# Side-chain swaps in a nanobody modelled against a BrnT family toxin

## The starting design

The starting design was a nanobody of 119 residues, modelled on a bacterial toxin of the BrnT family. All structures and outcomes described here came from computation, and none was measured. Residues are numbered sequentially along each chain, without an antibody numbering scheme.

Target sequence: MNFEWDEAKNRANIKKHGVSCNEAATIFADKNILSLPDEEHSEAEERWVSVGISKTLKVLFVAHLSLTPQNGGTIRIFSARKAEPDEERDYAASAVTPENRTA

Starting nanobody: QVQLQESGGGLVQAGGSLRLSCAASGISISSKHMAWYRQTPGKQRERIAIIYRGGSTNYVDSVKGRFTISRDDAKNTMYLQMNSLIPEDTAVYYCNLYLLRESSLRVFWGRGTQVTVSS

A model of the two together, with the target as the first chain:
Amino acid sequence: MNFEWDEAKNRANIKKHGVSCNEAATIFADKNILSLPDEEHSEAEERWVSVGISKTLKVLFVAHLSLTPQNGGTIRIFSARKAEPDEERDYAASAVTPENRTA
Amino acid sequence: QVQLQESGGGLVQAGGSLRLSCAASGISISSKHMAWYRQTPGKQRERIAIIYRGGSTNYVDSVKGRFTISRDDAKNTMYLQMNSLIPEDTAVYYCNLYLLRESSLRVFWGRGTQVTVSS
């Protein structure tokens, strides 16, 4: 898995959101990552969002392209931010220890 | 208010089949991505199948060829057909709906339904 980004956009993202693309890339090691296509689109461009936990244990919302097998599995990151509190809570639900359910 | 309600769980013998349903209320499932998760005691939830808004699907290897995710947007319901069940499939199964907006993602979870596979 390879990652790329425009360095000027990375600096703008750090200024605006306090998150580097380098940190954003670390969410792709999260086994519970949520990756979703943003829209139906042409085969030339696949826009995605991913929500996952970073190496520094922050839940991030990352916008990216998936440059899949014809490009060696490269992900191009173009923005990232901390998840909003409700997004974080929804994501964190996957970490709940199972219990007997009485409904 | 958005609610997801799983049904169709229960006790089934190994080799058997079961069909789970996830009925949504307070939101249309049309144009939304949806998924099934399962959770066994002492482990984190595992996403086992996803169905995208366009109808394409993806599965983890442990259920490929045995489980089929599907949707009926007119009934506002997602399904999981589980065939050739094995004791390792015993878990609480959760349905999941993603609401993706221009600048945010909301994730809705069902309350879960127990599936128990006996030998």
């Amino acid at each position: 898995m390879n990652f790329e980004w425009d360095e000027a956009k990375n600096r703008a993202n750090i200024k605006k959101h306090g998150v580097s693309c380098n940190e954003a890339a670390t969410i792709f090691a999260d086994k519970n990552i949520l990756s979703l296509p943003d829209e139906e689109h042409s085969e030339a461009e696949e826009r995605w969002v991913s929500v996952g936990i970073s190496k520094t244990l922050k839940v991030l919302f990352v916008a990216h392209l998936s440059l899949t097998p014809q490009n060696g599995g490269t992900i191009r990151i173009f923005s990232a931010r901390k998840a909003e509190p409700d997004e974080e809570r929804d994501y964190a639900a996957s970490a709940v220890t199972p219990e007997n359910r009485t409904a | 208010q958005v609610q997801l309600q799983e049904s169709g769980g229960g006790l089934v013998q190994a080799g058997g089949s079961l069909r789970l349903s996830c009925a949504a209320s307070g939101i249309s499932i049309s144009s939304k991505h949806m998924a099934w998760y399962r959770q066994t005691p002492g482990k984190q939830r595992e996403r086992i199948a996803i169905i995208y808004r366009g109808g394409s699907t993806n599965y983890v290897d442990s259920v490929k060829g045995r489980f089929t995710i599907s949707r009926d947007d007119a009934k506002n319901t997602m399904y999981l057909q589980m065939n050739s069940l094995i004791p390792e499939d015993t878990a609480v199964y959760y349905c999941n709906l993603y609401l993706l907006r221009e600048s945010s993602l909301r994730v809705f979870w069902g309350r879960g339904t127990q599936v128990t596979v006996s030998s």

The nanobody laid CDR3 across a hydrophobic patch on the target's strands, formed by Leu34, Leu36, Val49, Val51 and Phe61, and hydrogen-bonded to the target's Arg81, Glu87 and Asp90. CDR1 and CDR2 met target Pro37, beside the acidic loop running from Asp38 to Glu40. The framework leaned on the target helix at Ala93 and Ser94. Each step below was compared with the template, meaning the best design up to that point.

## The hydrophobic strands

Step 1 was H33D/L100A. In CDR1, His33 had rested on target Leu36 and Pro37 and hydrogen-bonded to the Pro37 backbone, while Leu100 in CDR3 had touched target Asp38 and Val49. Predicted binding weakened relative to the template. The variant could not be placed reliably. Aspartate may have been repelled by the acidic loop, and alanine may have left a gap.

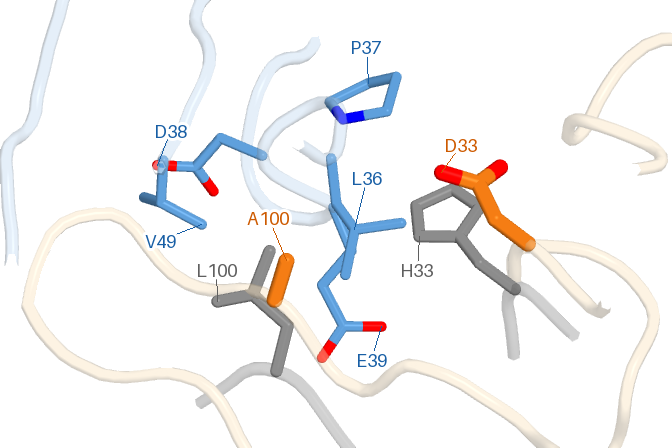
H33D/L100A near target Leu36, Pro37, Asp38, Glu39 and Val49, with old side chains in gray, new ones in orange and target residues in blue. The close-ups each come from a single predicted structure, whose polar contacts are dashed; some don't hold up in repeat predictions, and the text doesn't count them.

Step 2, L105I/V107A, altered CDR3. Leu105 had lain against target Leu36, Val51 and Phe61, and Val107 against target Asp90; their backbones hydrogen-bonded to Glu87 and Asp90, respectively. Judged against the template, the modelled hold was neither firmer nor looser, and the template was kept. Ile105 exchanged Val51 for Val49 and retained its other contacts. Ala107 still touched Asp90 but lost the hydrogen bond, while binder Tyr52 reached target Leu36. Small gains and losses may have cancelled.

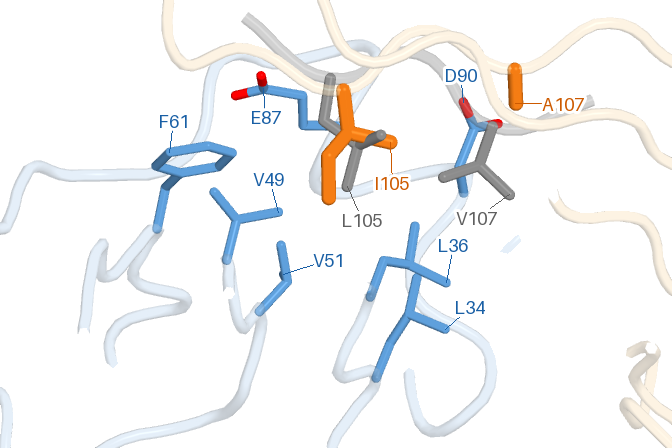
L105I/V107A with target Leu36, Val49, Val51, Phe61, Glu87 and Asp90.

Step 3 introduced G54N/L100K. Gly54 in CDR2 had made no lasting contact, whereas Leu100 had sat against target Asp38 and Val49. The prediction flagged this variant as probably looser than the template. No dependable pose emerged. Lysine might seem a match for Asp38, but burying its charge near Val49 could have been costly; a contribution from Asn54 could not be excluded.

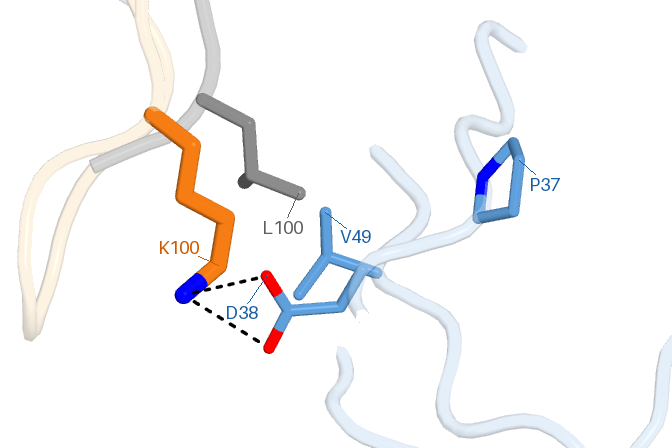
L100K beside target Pro37, Asp38 and Val49.

Step 4 combined G54N/Y98F/L105F. Gly54 had been free of steady contacts, Tyr98 in CDR3 had covered target Leu34 and Leu36, and Leu105 had touched target Leu36, Val51 and Phe61. Computed binding was weaker than the template's. The placement was again uncertain. A rigid ring at position 105 may have crowded the patch, although either of the other swaps could have been responsible.

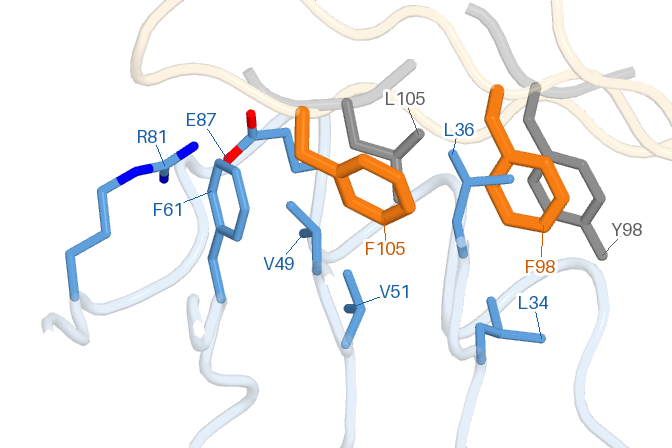
Y98F/L105F with target Leu34, Leu36, Val49, Val51 and Phe61.

Step 5 was I50V/Y98S. Ile50 in CDR2 had only grazed target Leu36, while Tyr98 had lain over both Leu34 and Leu36. The variant's predicted hold was looser than the template's. It settled into no clear pose. Both swaps removed nonpolar bulk, and serine in particular was probably too small and polar to cover the leucines.

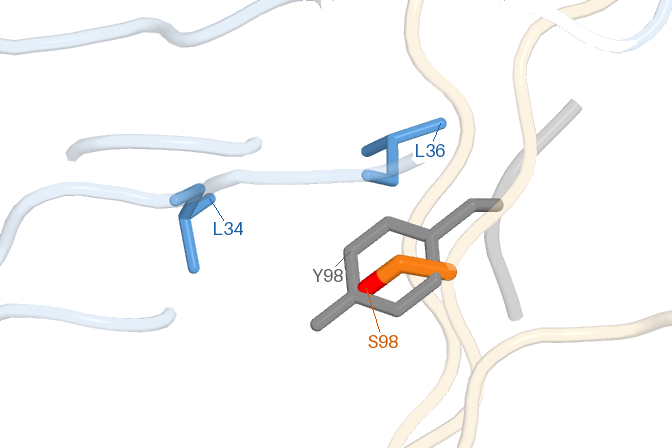
Y98S beside target Leu34 and Leu36.

Step 6, Y98M/V107R, replaced the tyrosine over target Leu34 and Leu36 and the valine against target Asp90. It was flagged as probably tighter in the prediction and became the template. Met98 kept both leucine contacts. Arg107 maintained the contact and backbone hydrogen bond with Asp90 and also reached Leu34. In the framework, Gln44 met target Ala95 and Arg47 hydrogen-bonded to the backbone of target Ile33, although binder His33 lost its bond to Pro37. Flexible methionine may have fitted the leucines better than a ring, and arginine plausibly offered both a long nonpolar stem and a charge suited to the acidic helix.

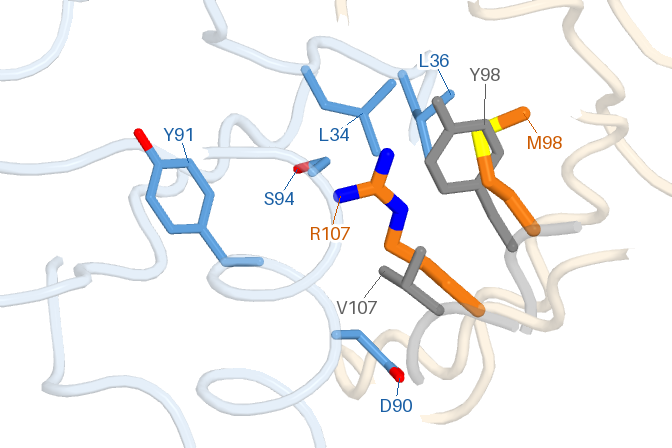
Y98M/V107R with target Leu34, Leu36, Asp90, Tyr91 and Ser94.

## CDR2 and the CDR3 loop

Step 7 introduced L100V/S104D/L105K. In the template, Leu100 had touched target Asp38, Val49 and Phe61, and Ser104 had brushed target Phe61, Arg81 and Glu87. Leu105 had rested on target Leu36, with its backbone bonded to Glu87. Predicted binding weakened greatly. No trustworthy pose was obtained. Likely liabilities included lysine on the hydrophobic patch, aspartate near Glu87 and the shorter reach of valine.

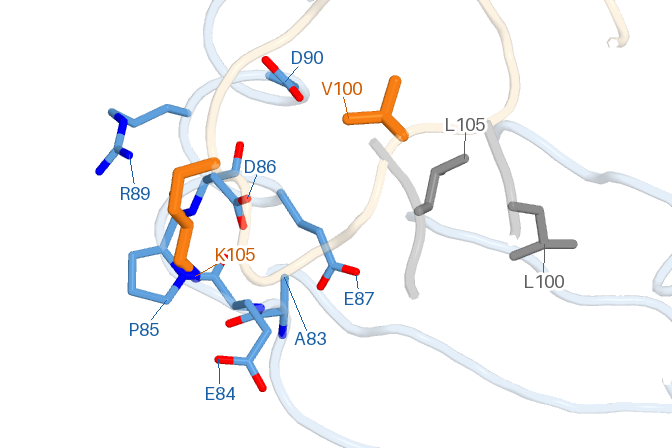
L100V/L105K laid onto the template's pose, with target Glu84, Asp86, Glu87 and Asp90.

Step 8 was Y52P/S103D. Tyr52 in CDR2 had lain against target Pro37, and the backbone of Ser103 had hydrogen-bonded to target Arg81. Against the template, the modelled hold was far looser. The variant's position remained unresolved. Proline removed the aromatic ring and could have distorted CDR2, while aspartate may have been unwelcome near target Asp38.

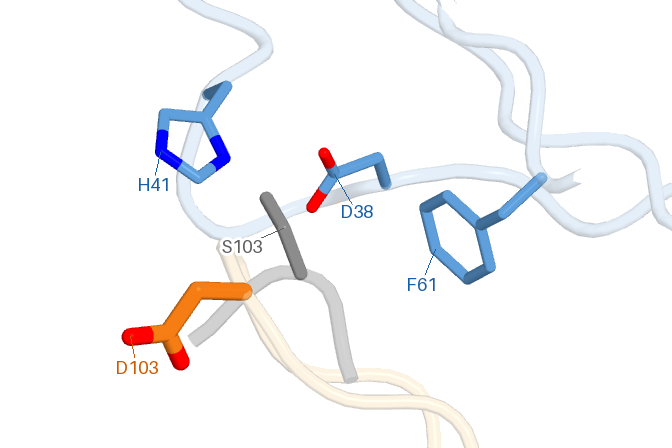
S103D laid onto the template's pose, with target Asp38, His41 and Phe61.

Step 9 combined Y52K/L100T/R107Y. Tyr52 had touched target Pro37, Leu100 target Asp38, Val49 and Phe61, and Arg107 target Leu34 and Asp90. The prediction marked the variant as much looser than the template. It too lacked a reliable pose. Polar replacements at positions 52 and 100 probably compromised nonpolar packing, and tyrosine removed the positive charge near Asp90.

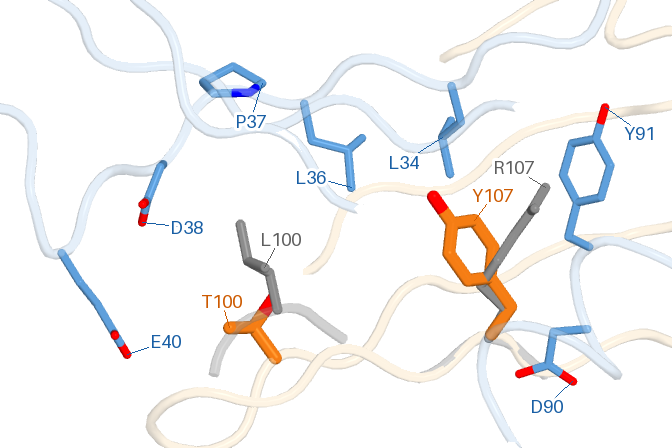
L100T/R107Y laid onto the template's pose, with target Leu34, Leu36, Asp38 and Asp90.

Step 10, G54R/S103G, changed the glycine that had no steady partner and the serine whose backbone bonded to target Arg81. Computed binding improved, and the variant became the template. Arg54 lay along target Glu39 and formed a salt bridge with it, while Gly103 preserved the bond to Arg81. Binder His33 regained its hydrogen bond to Pro37, and Tyr52 reached target Trp48. The salt bridge was a plausible source of the gain, but glycine may also have eased the CDR3 turn.

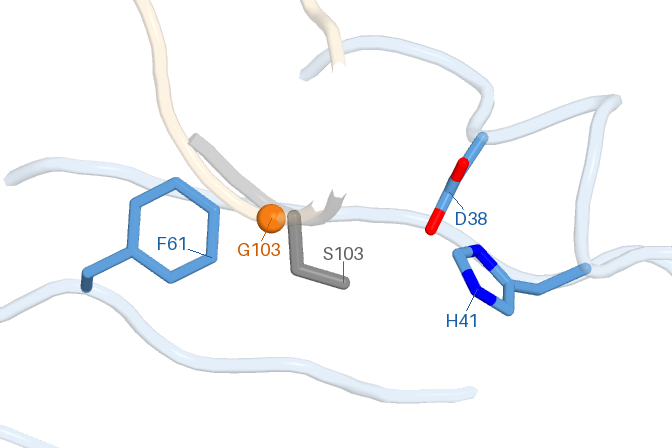
S103G near target Asp38, His41 and Phe61.

Step 11 was L100I/L105M. Leu100 had contacted target Asp38, Val49 and Phe61, and Leu105 target Leu36 and, through its backbone, Glu87. The predicted hold was looser than the template's. Ile100 gained Leu36 but lost Phe61, while Met105 spread onto Leu34, Val49 and Val51. Binder His33 lost its bond to Pro37, and Tyr52 left Trp48. Wider contact at position 105 may thus have come at the expense of the neighbouring loops' fit.

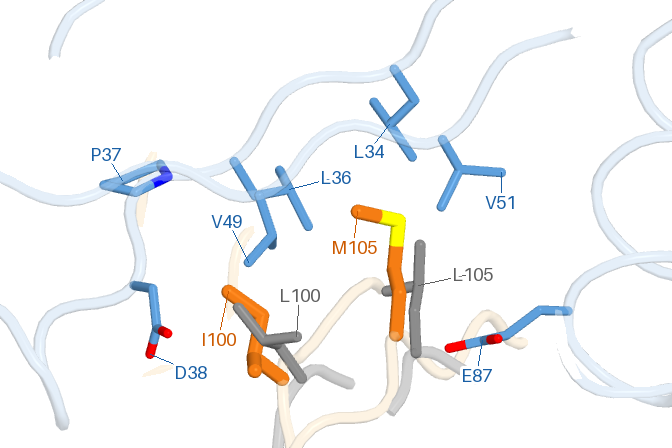
L100I/L105M with target Leu34, Leu36, Asp38, Val49, Val51 and Glu87.

Step 12 introduced H33Y/G103S, the latter restoring the original serine. His33 had touched target Leu36 and Pro37 and bonded to the Pro37 backbone, and Gly103 had bonded to target Arg81. The variant was flagged as far looser in the prediction. Both new residues nevertheless kept these interactions. Binder Arg53 gained a salt bridge to target Glu40, while Tyr52 lost Trp48. The contacts did not explain so large a decline.

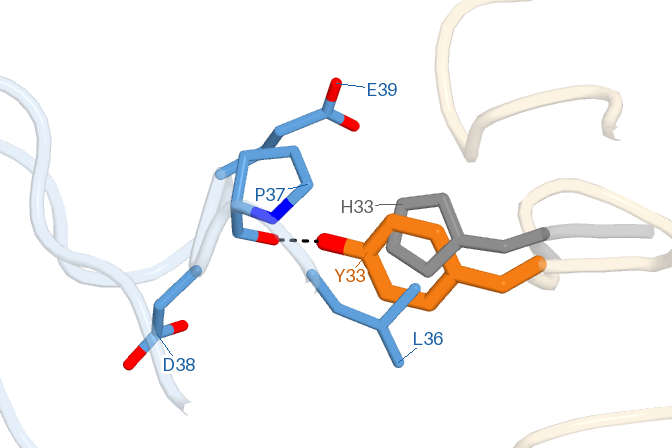
H33Y beside target Leu36, Pro37, Asp38 and Glu39.

## The acidic loop and its surroundings

Step 13 combined R53S/N58D/S104L. Arg53 in CDR2 had formed a salt bridge with target Glu39, Asn58 had had no steady partner, and Ser104 had skimmed target Phe61, Arg81 and Glu87. Predicted binding improved, making this the template. Ser53 hydrogen-bonded to Glu39, Asp58 made no lasting contact, and Leu104 only brushed target Arg81, Glu84 and Glu87. With Arg54 already paired to Glu39, the adjacent arginine may have been redundant, but the contacts gave no clear reason for the gain.

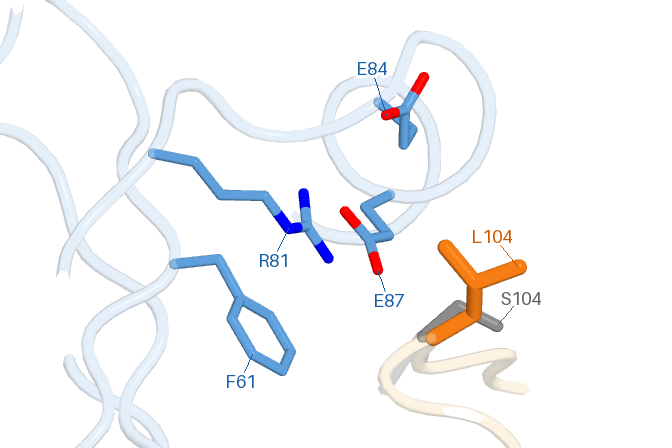
S104L near target Phe61, Arg81, Glu84 and Glu87.

Step 14, L99D/E102G, altered CDR3. Leu99 had made no steady contact, and the backbone of Glu102 had hydrogen-bonded to target Glu40. Judged against the template, the modelled hold was firmer, and both swaps were carried forward. Asp99 likewise found no partner, and Gly102 kept the backbone bond. Removing a negative charge beside the acidic loop, or freeing the turn, may have helped, although the role of Asp99 was not tested separately.

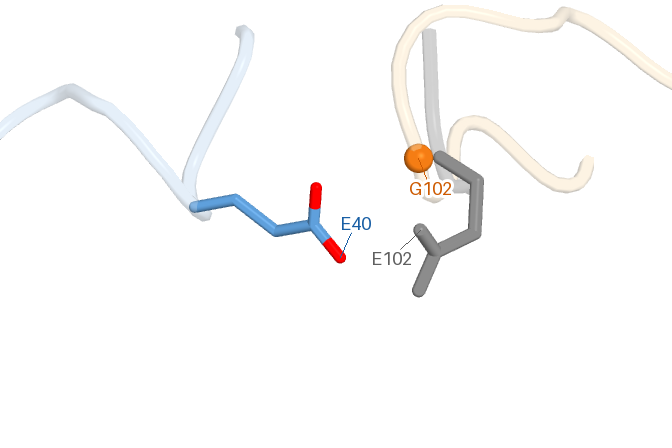
E102G beside target Glu40.

Step 15 was Y52A/G102S. Tyr52 had rested on target Pro37, and Gly102 had bonded through its backbone to target Glu40. The prediction flagged the variant as much looser than the template. Ser102 kept the bond, but Ala52 scarcely reached Pro37. Loss of the ring against proline was the more visible explanation, though serine may also have strained the turn.

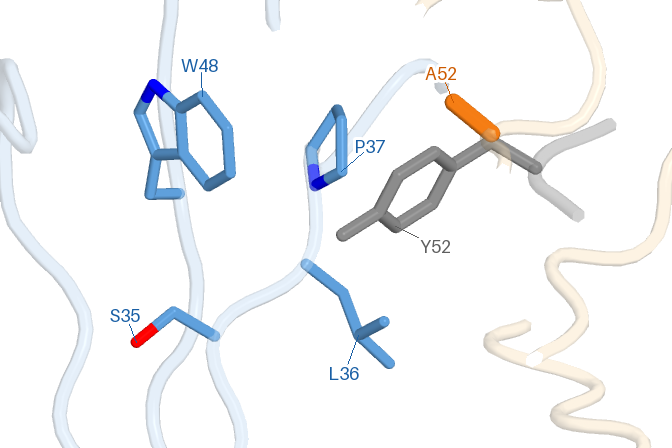
Y52A with target Ser35, Leu36, Pro37 and Trp48.

Step 16 introduced L100F/L104F. Leu100 had touched target Asp38, Val49 and Phe61, while Leu104 had lightly brushed target Phe61, Arg81, Glu84 and Glu87. Computed binding weakened sharply relative to the template. Phe100 retained Asp38 and Val49 but lost Phe61, and Phe104 settled against Arg81. Binder Tyr52 gained target Leu36, and Leu105 gained Phe61. Despite these additions, the rings may have been too bulky for the loop to seat well.

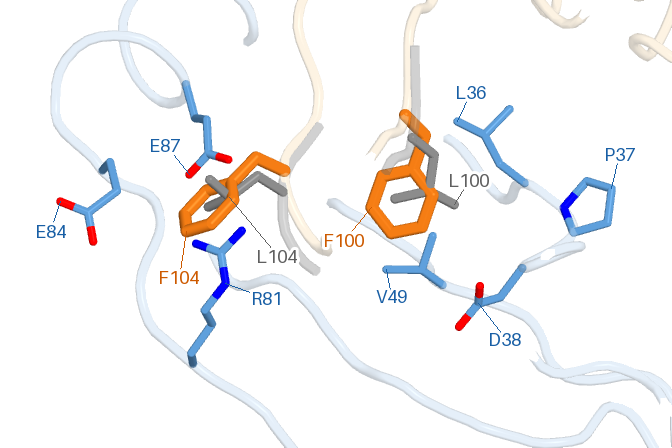
L100F/L104F with target Asp38, Val49, Arg81, Glu84 and Glu87.

## The final complex

The best design was that of step 14, carrying R53S/G54R/N58D/Y98M/L99D/E102G/S103G/S104L/V107R. Its predicted binding was far better than that of the start, and its interface was modelled with confidence.

Final nanobody: QVQLQESGGGLVQAGGSLRLSCAASGISISSKHMAWYRQTPGKQRERIAIIYSRGSTDYVDSVKGRFTISRDDAKNTMYLQMNSLIPEDTAVYYCNLMDLRGGLLRRFWGRGTQVTVSS

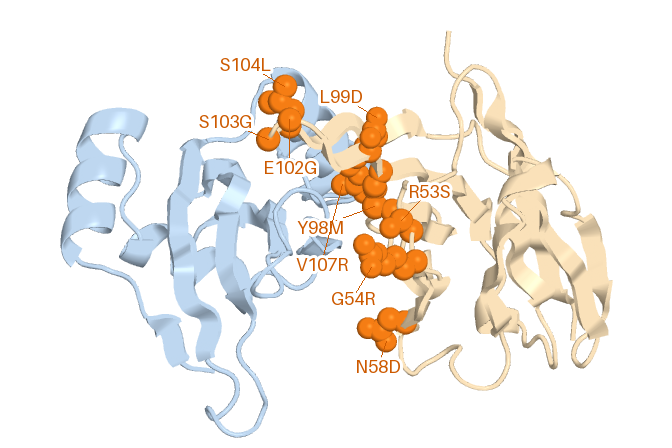
The whole final complex, with the target in pale blue, the binder in pale orange and side chains that differ from the start as orange spheres.

## What the target asked of a binder

Because swaps always came in groups, preferences at single positions remained inferences. Over the target's hydrophobic strands, the predictions favored aliphatic side chains: Met98 on Leu34 and Leu36, Leu100 against Val49 and Phe61, and Leu105 on Leu36, where isoleucine also appeared tolerable. Around target Pro37, they favored the rings of His33 and Tyr52. Every variant that replaced His33, Tyr52 or Leu100 fared worse.

At the acidic margins, the predictions favored Arg54 and Ser53 facing target Glu39, and Arg107 beside target Asp90. Glycine suited positions 102 and 103, whose bonds to target Glu40 and Arg81 needed only the backbone. Framework residues Tyr37, Gln44, Arg47 and Trp109 completed the interface, mainly along the target helix and the loop after it.

The predictions argued against charged or small polar side chains on the hydrophobic patch, acidic ones beside the acidic loop, and phenylalanine at the CDR3 positions tried. Additional contacts alone did not ensure better predicted binding.